# Nanobody substitutions against a YCII-related domain-containing protein

Target, a YCII-related domain-containing protein: MTTQASAAPSFHVLQYKYVPDILEKRTPFREAHLSKAGEKAAQGRIVLGGALAEPVDSALFVWKNSTTEEIEEFVKADPYILNGLVTDWSIRPYMVMIGQ

Starting nanobody, numbered sequentially along the chain: QVQLQESGGGLVQAGGSLRLSCAASGSTSSIFEMGWYRQAPGKEREFVAAITRNGITLYADSVKGRFTISRDNAKNTVYLQMNSLKPEDTAVYYCAVESFGRRAKIYWGQGTQVTVSS

The two are predicted to dock like this:
């Protein structure tokens, strides 16, 4: 008989593609955006997050033990999304081999 | 609670240089990003440059190649080296320091005037 409680965590990657002038446009929404991400980080739901640079044109958030529905709720409430700073986004399951 | 002390502004001829400094004190452990914004008379405050804790630098297109941002993590101080200054760079420059967390906050300096004469 084997014990199979919450053995392995699940992961998803949320990706954003930003408008070209994101550095100029984000300022009024930055505190609220970072606070929402910070809440999810404190809950252990976002375990790695940030923007790609050179250029700054996209973001990547690694989610842990979170359903696609929960991640979509975050997206729908994100001030960056609500104010048109994100031109495309996606959520995909992530098969983590290293760093879990 | 983060307190900011800015310095280095002033009057300079076009083509000249200035170096701005901003030292952060208080609850600095959560500081993620430090940078500079500017506001010219009658215009919106606009992004100039920022640097992350691990040294990634960001610049507005209008200042690339002329301005260099750097930070001293031990002193919690950010610097803006402004070269090849133009009259269009005339503005009040504000230090901005960002903390990350459940209640992320942008802390703003009081501003320092940079005036570039032709």

All structures and outcomes here are computed predictions, not measurements.

## CDR3 and the target helix

Problem: The first candidate combines T57K, E98Y and I106T. Binder T57 has no steady contact, E98 packs and forms a salt bridge with target R30, and I106 packs against target R30 and E31, with a backbone hydrogen bond to E31. How does it compare with the start?

Solution: It comes out ahead in the prediction and becomes the parent. Y98 packs on R30 without the salt bridge, T106 keeps only the backbone bond, and K57 makes no steady contact. Binder F100 loses target A37, but binder F32 gains target R30 and L34. Added aromatic packing may outweigh the lost charge pair.

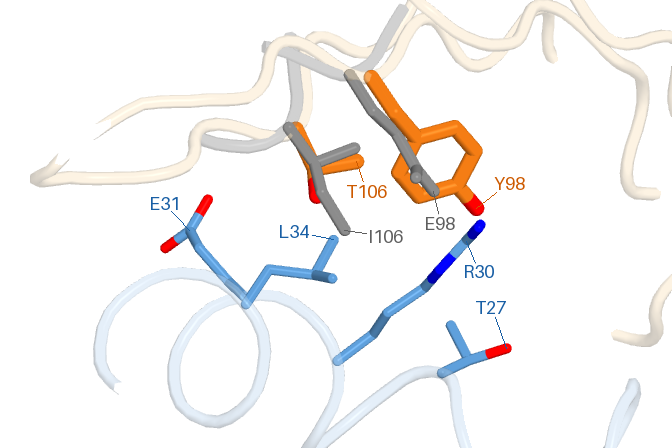
I106T and E98Y near target T27, R30, E31 and L34, with old side chains gray, new ones orange and target residues blue. Dashes in these pictures mark polar contacts in a single prediction; some don't hold up in repeat predictions, and the text doesn't count them.

Problem: Binder R103 grazes target S35, and T106 bonds to target E31 through the backbone. What follows from R103A with T106L?

Solution: The prediction puts this candidate ahead, so both substitutions carry forward. A103 still grazes S35, while L106 keeps the bond and adds packing on E31. Leucine covering glutamate's carbon stem may help, even though binder F32 loses target R30 and binder E33 loses its salt bridge to target R26.

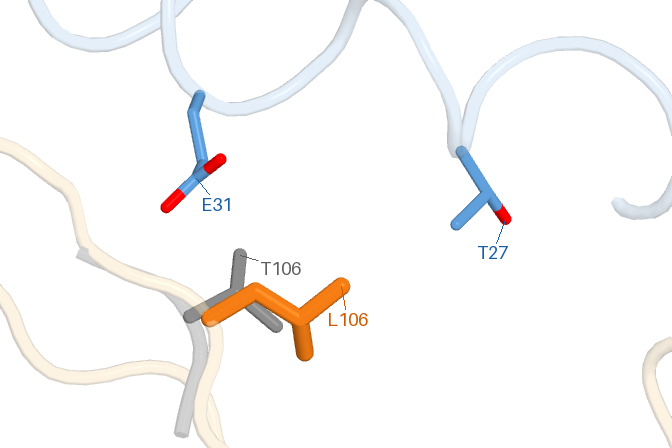
T106L beside target T27 and E31.

Problem: Binder A104 packs on target E31 and L34 and makes a backbone hydrogen bond to S35, while L106 packs and bonds with E31. How do A104V and L106T fare?

Solution: They come out behind in the prediction. V104 packs on L34 and S35 without the backbone bond, and T106 hydrogen-bonds to E31 without packing. Binder Y37 loses its bond to target T27, and F100 loses target L34. These losses may add up.

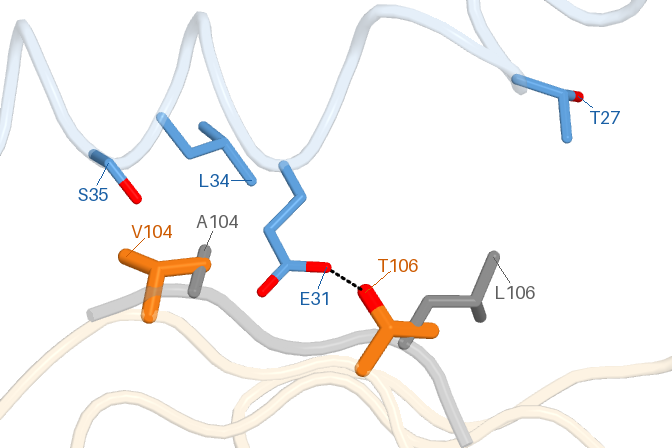
A104V and L106T with target T27, E31, L34 and S35.

## CDR2 and CDR3 along the contact surface

Problem: Binder I56, Y59 and K105 only brush target A53, L23 and E31, respectively. What do I56F, Y59S and K105Q do?

Solution: The candidate falls far behind in the prediction. F56 now packs on A53, and the other two contacts stay faint. The contacts do not explain the drop.

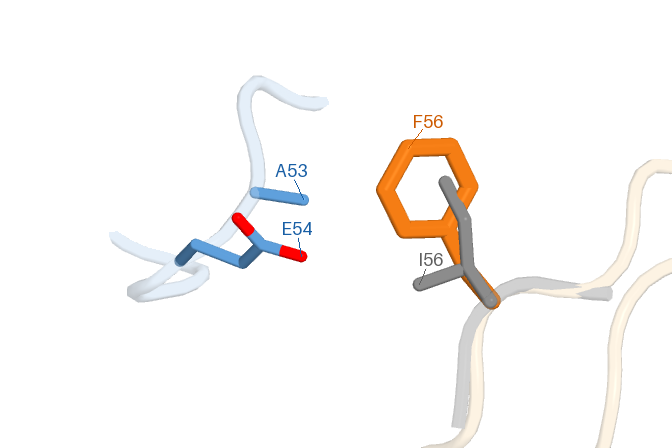
I56F near target A53 and E54.

Problem: Binder Y98 packs on target R30, and A103 skims target S35. Where do Y98I and A103S leave the design?

Solution: It comes out behind the parent in the prediction. I98 still packs on R30 and S103 remains marginal. Binder W108 gains target T27, but F32 loses target L34. Tyrosine's flat ring may suit this arginine better than a branched chain does.

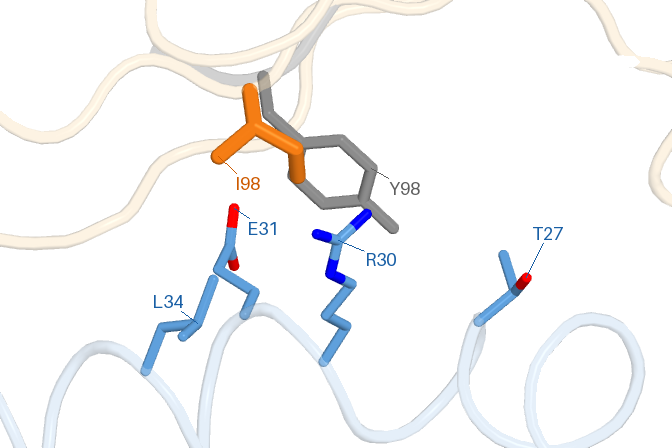
Y98I among target T27, R30, E31 and L34.

Problem: Binder I56 lightly meets target A53, and L58 packs on target L23. What is the effect of I56T with L58W?

Solution: The pair lands far behind in the prediction, with no reliable binding arrangement. Tryptophan may crowd L23, though the more polar threonine could also contribute.

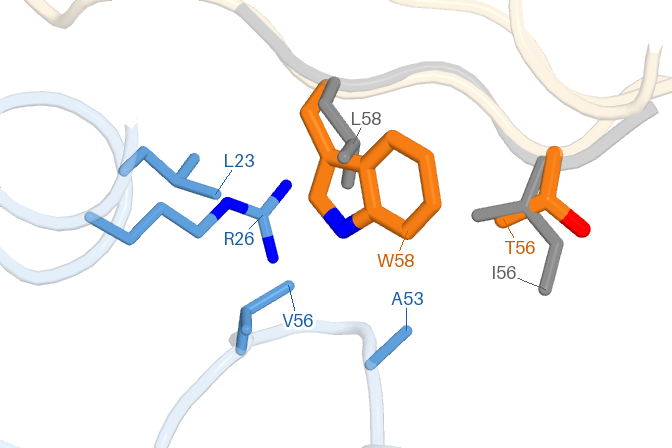
L58W and I56T laid onto the parent's pose, near target L23, R26, A53 and V56.

Problem: Binder A103 and K105 make glancing contact with target S35 and E31, respectively. How does a candidate with A103P and K105F compare?

Solution: It comes out behind in the prediction. Both contacts remain slight, and binder R102 gains packing on target A42, so the contacts offer no explanation. Proline might constrain the loop unfavorably.

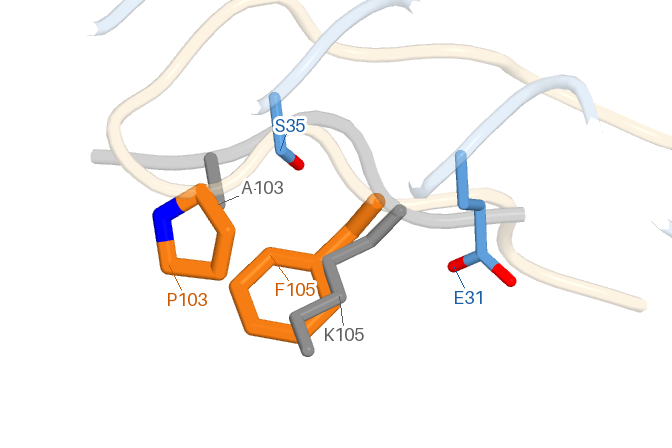
A103P and K105F beside target E31 and S35.

## Around target R30, E31 and L34

Problem: Binder E33 forms a salt bridge with target R30, against which Y98 packs. What happens with E33F and Y98F?

Solution: The prediction places the candidate far behind and cannot dock it confidently. Losing the arginine's acidic partner is a plausible cause, although tyrosine's hydroxyl disappears too.

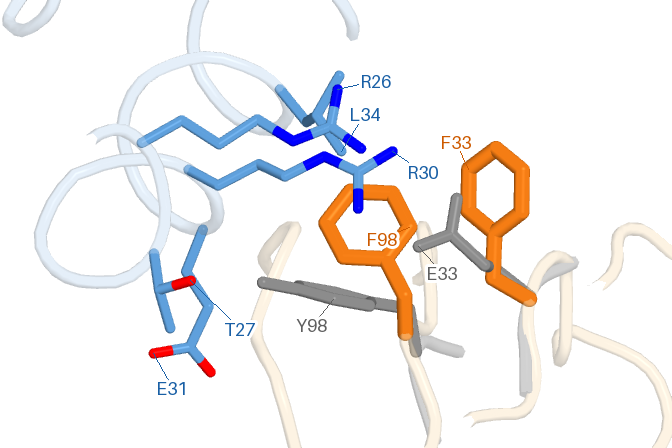
E33F and Y98F laid onto the parent's pose, with target R26, T27, R30, E31 and L34.

Problem: Binder F32 packs on target L34, F100 on L34 and G38, and L106 on E31, to which its backbone also bonds. How do F32M, F100P and L106F fare?

Solution: They come out behind in the prediction, and the binder shifts. M32 and P100 have no steady contacts, while F106 packs on target R30, E31 and L34. Binder Y98 moves from R30 to L34, W108 bonds to E31, and D61 nears the like-charged target E24. Hydrogen bonds from binder Y37 to target T27 and binder A104 to target S35 vanish. One new ring apparently cannot replace the two removed.

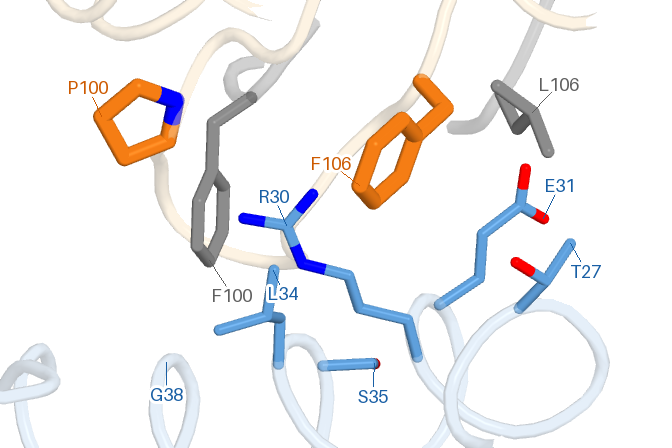
L106F and F100P with target T27, R30, E31, L34, S35 and G38.

Problem: Binder L58 rests on target L23, Y98 rests on target R30, and K105 grazes target E31. What comes of L58N, Y98R and K105P?

Solution: This candidate is far behind in the prediction, without a trustworthy pose. Asparagine removes a nonpolar partner for L23, arginine may repel R30, and proline may distort CDR3. Their effects cannot be separated.

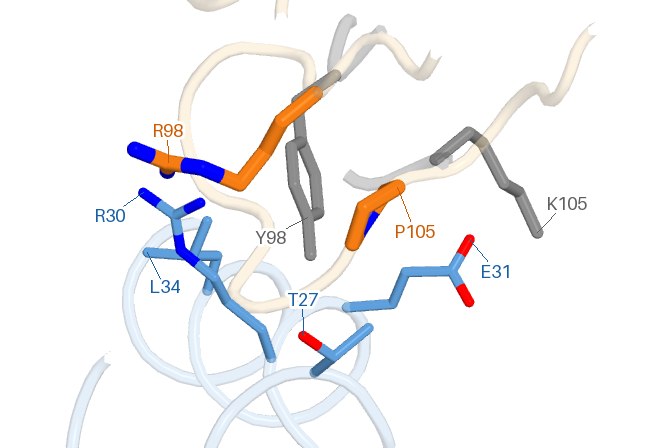
Y98R and K105P laid onto the parent's pose, near target T27, R30, E31 and L34.

Problem: Binder L58 packs on target L23. At target E31, K105 makes faint contact and L106 both packs and bonds. How do L58P, K105R and L106E compare?

Solution: The prediction leaves them behind. P58 only brushes target L23 and V56, and R105 stays peripheral. E106 keeps leucine's contacts but puts a negative charge beside E31. The binder's Y37 and A104 lose their bonds to target T27 and S35. Repulsion and thinner packing probably both count.

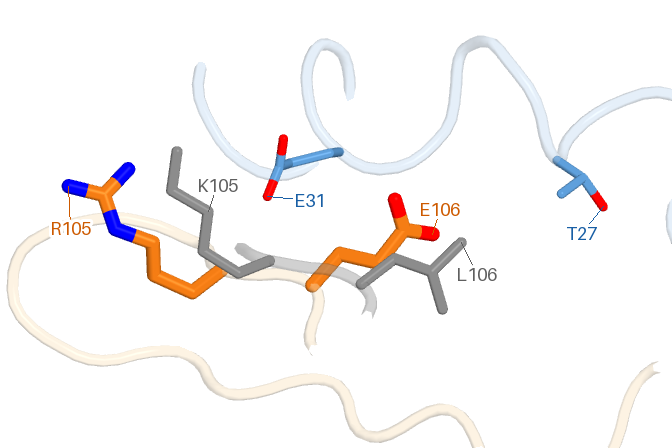
L106E and K105R near target T27 and E31.

## The CDR3 tip and its neighbors

Problem: Binder R102 has no steady contact, while A104 packs on target E31 and L34 and bonds through its backbone to S35. What do R102G and A104V do?

Solution: They come out ahead in the prediction, giving a new parent. G102 grazes target A42, V104 packs on L34 and S35 without the bond, and binder Y98 gains L34. Binder D61 forms a backbone hydrogen bond with target E24, despite their like charges. Binder F100 loses L34, and Y37 and L106 lose their bonds to target T27 and E31. Since A104V fell behind when paired with L106T, context appears to matter; glycine may let the loop settle around valine.

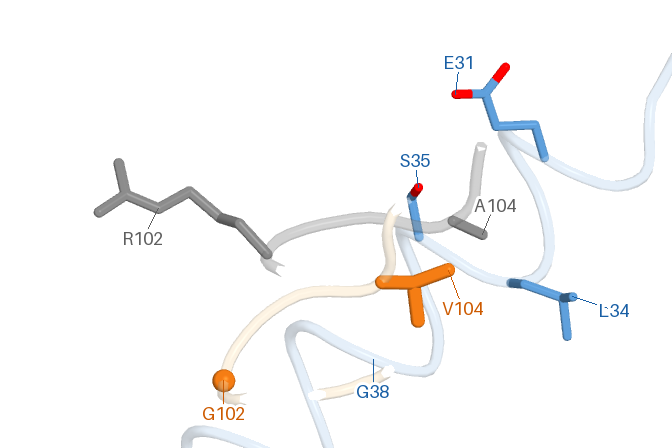
A104V and R102G with target E31, L34, S35 and G38.

Problem: Binder Y98 covers target R30 and L34, and V104 covers L34 and S35. What follows when Y98E and V104A restore the starting residues?

Solution: The candidate comes out far behind in the prediction, and its placement is uncertain. Both residues were tolerated earlier, so this loop, now carrying G102, may depend more on packing at L34.

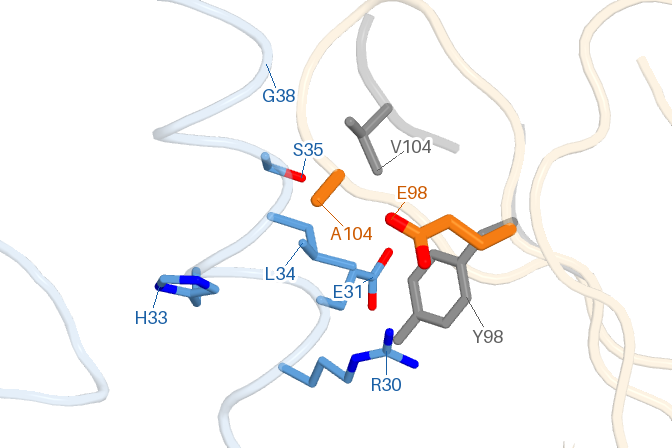
Y98E and V104A laid onto the parent's pose, with target R30, E31, H33, L34, S35 and G38.

Problem: Binder E33 pairs with target R30, F100 packs on target G38 and A41, and V104 packs on target L34 and S35. How do E33S, F100L and V104I fare?

Solution: No convincing pose emerges, and they finish far behind in the prediction. Serine cannot form the salt bridge, and leucine may cover the small G38 and A41 less well than a ring. The larger isoleucine could also contribute.

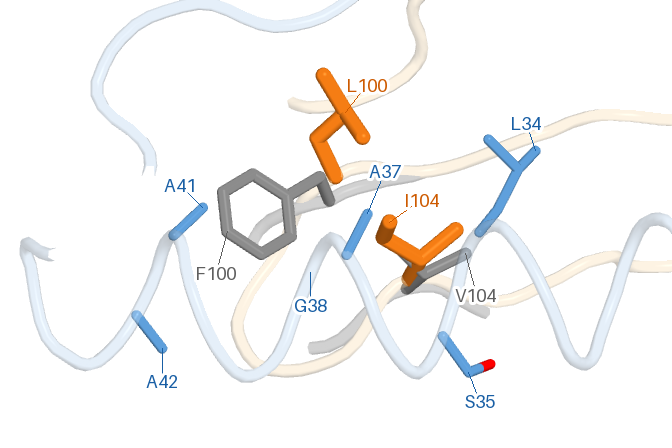
V104I and F100L laid onto the parent's pose, near target L34, S35, A37, G38, A41 and A42.

Problem: Binder E33 forms its salt bridge with target R30, L58 packs on target L23, and F100 lies over target G38 and A41. What about E33I, L58V and F100M?

Solution: The prediction puts this candidate far behind, with no dependable docking. All three new residues are nonpolar, but that probably cannot replace a charge pair, leucine's reach and a flat ring at once.

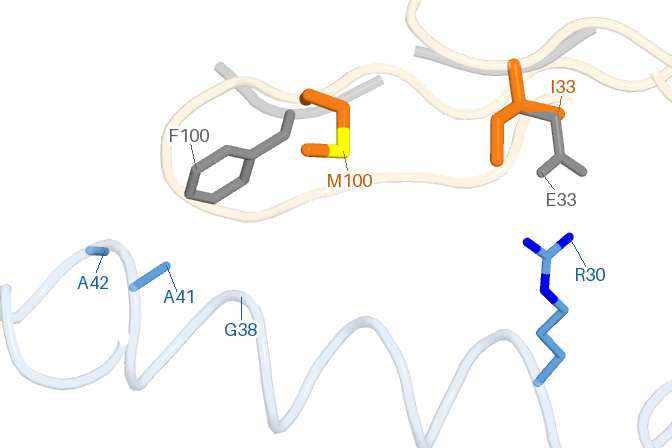
F100M and E33I laid onto the parent's pose, with target R30, G38, A41 and A42.

Problem: Binder L58 packs on target L23, and V104 on target L34 and S35. How does L58Y with V104H compare?

Solution: It comes out far behind in the prediction and lacks a credible pose. Either of these bulkier, more polar rings may fit poorly against a target leucine.

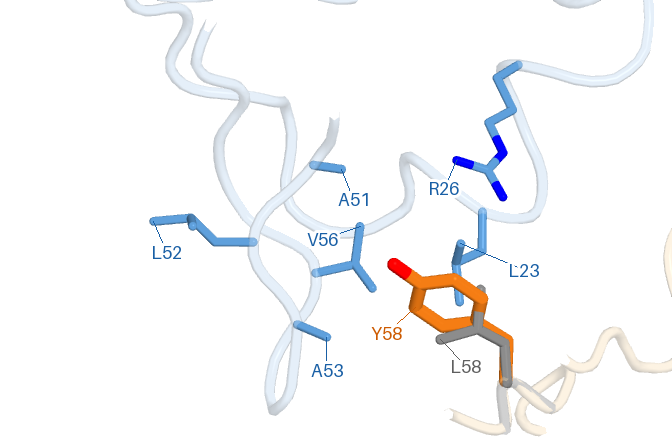
L58Y laid onto the parent's pose, near target L23, R26, A51, L52, A53 and V56.

Problem: Binder Y98 packs on target R30 and L34, and L106 on target E31. What results from Y98E with L106I?

Solution: The candidate comes out behind in the prediction. E98 packs and forms a salt bridge with R30, and I106 packs on E31 with a backbone hydrogen bond. However, binder E98 and F32 both lack contact with L34, and F100 moves onto it from target G38 and A41. Broad aromatic packing seems worth more here than the added polar bonds.

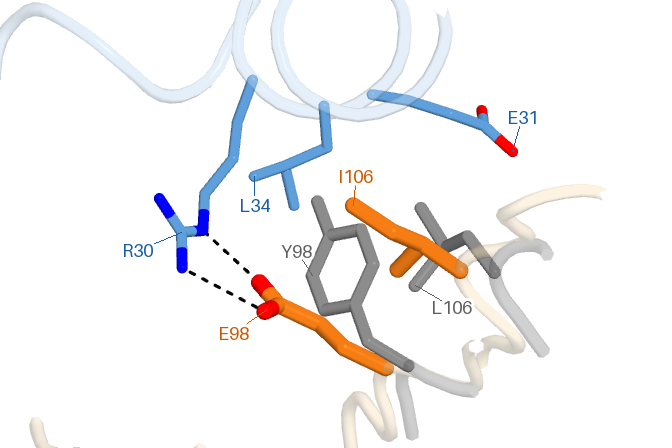
Y98E and L106I beside target R30, E31 and L34.

## The whole interface

The best design is the parent formed by R102G and A104V, which also carries T57K, E98Y, R103A and leucine at 106. It comes out far ahead of the start in the prediction, with a confidently modelled interface.

Final nanobody: QVQLQESGGGLVQAGGSLRLSCAASGSTSSIFEMGWYRQAPGKEREFVAAITRNGIKLYADSVKGRFTISRDNAKNTVYLQMNSLKPEDTAVYYCAVYSFGGAVKLYWGQGTQVTVSS

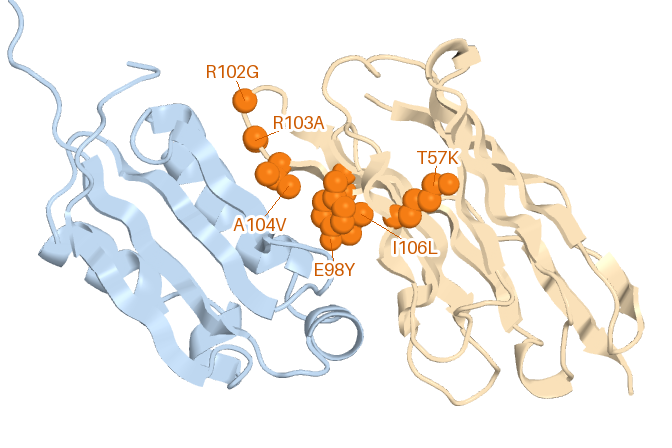
The final complex, with the target pale blue, the binder pale orange and side chains that differ from the start as orange spheres.

Because substitutions always came in groups, preferences at single positions are inferences. The predictions favor an acid at binder position 33 to pair with target R30, and nonpolar cover along that helix. Aromatic F32 and Y98 meet target L34, with Y98 also on R30, and F100 lies over target G38 and A41. Compact V104 fits target L34 and S35 alongside the small G102 and A103, while L106 packs on target E31.

Elsewhere, the predictions favor keeping binder F47 and L58 against target L23, Y37 against target T27, and I56 against target A53. Binder D61 adds a backbone bond to target E24.

They disfavor removing E33, changing the size or polarity of L58, and giving up the rings at 32, 98 and 100. Arginine at 98, glutamate at 106 and proline in CDR3 also appear only in candidates that fall behind.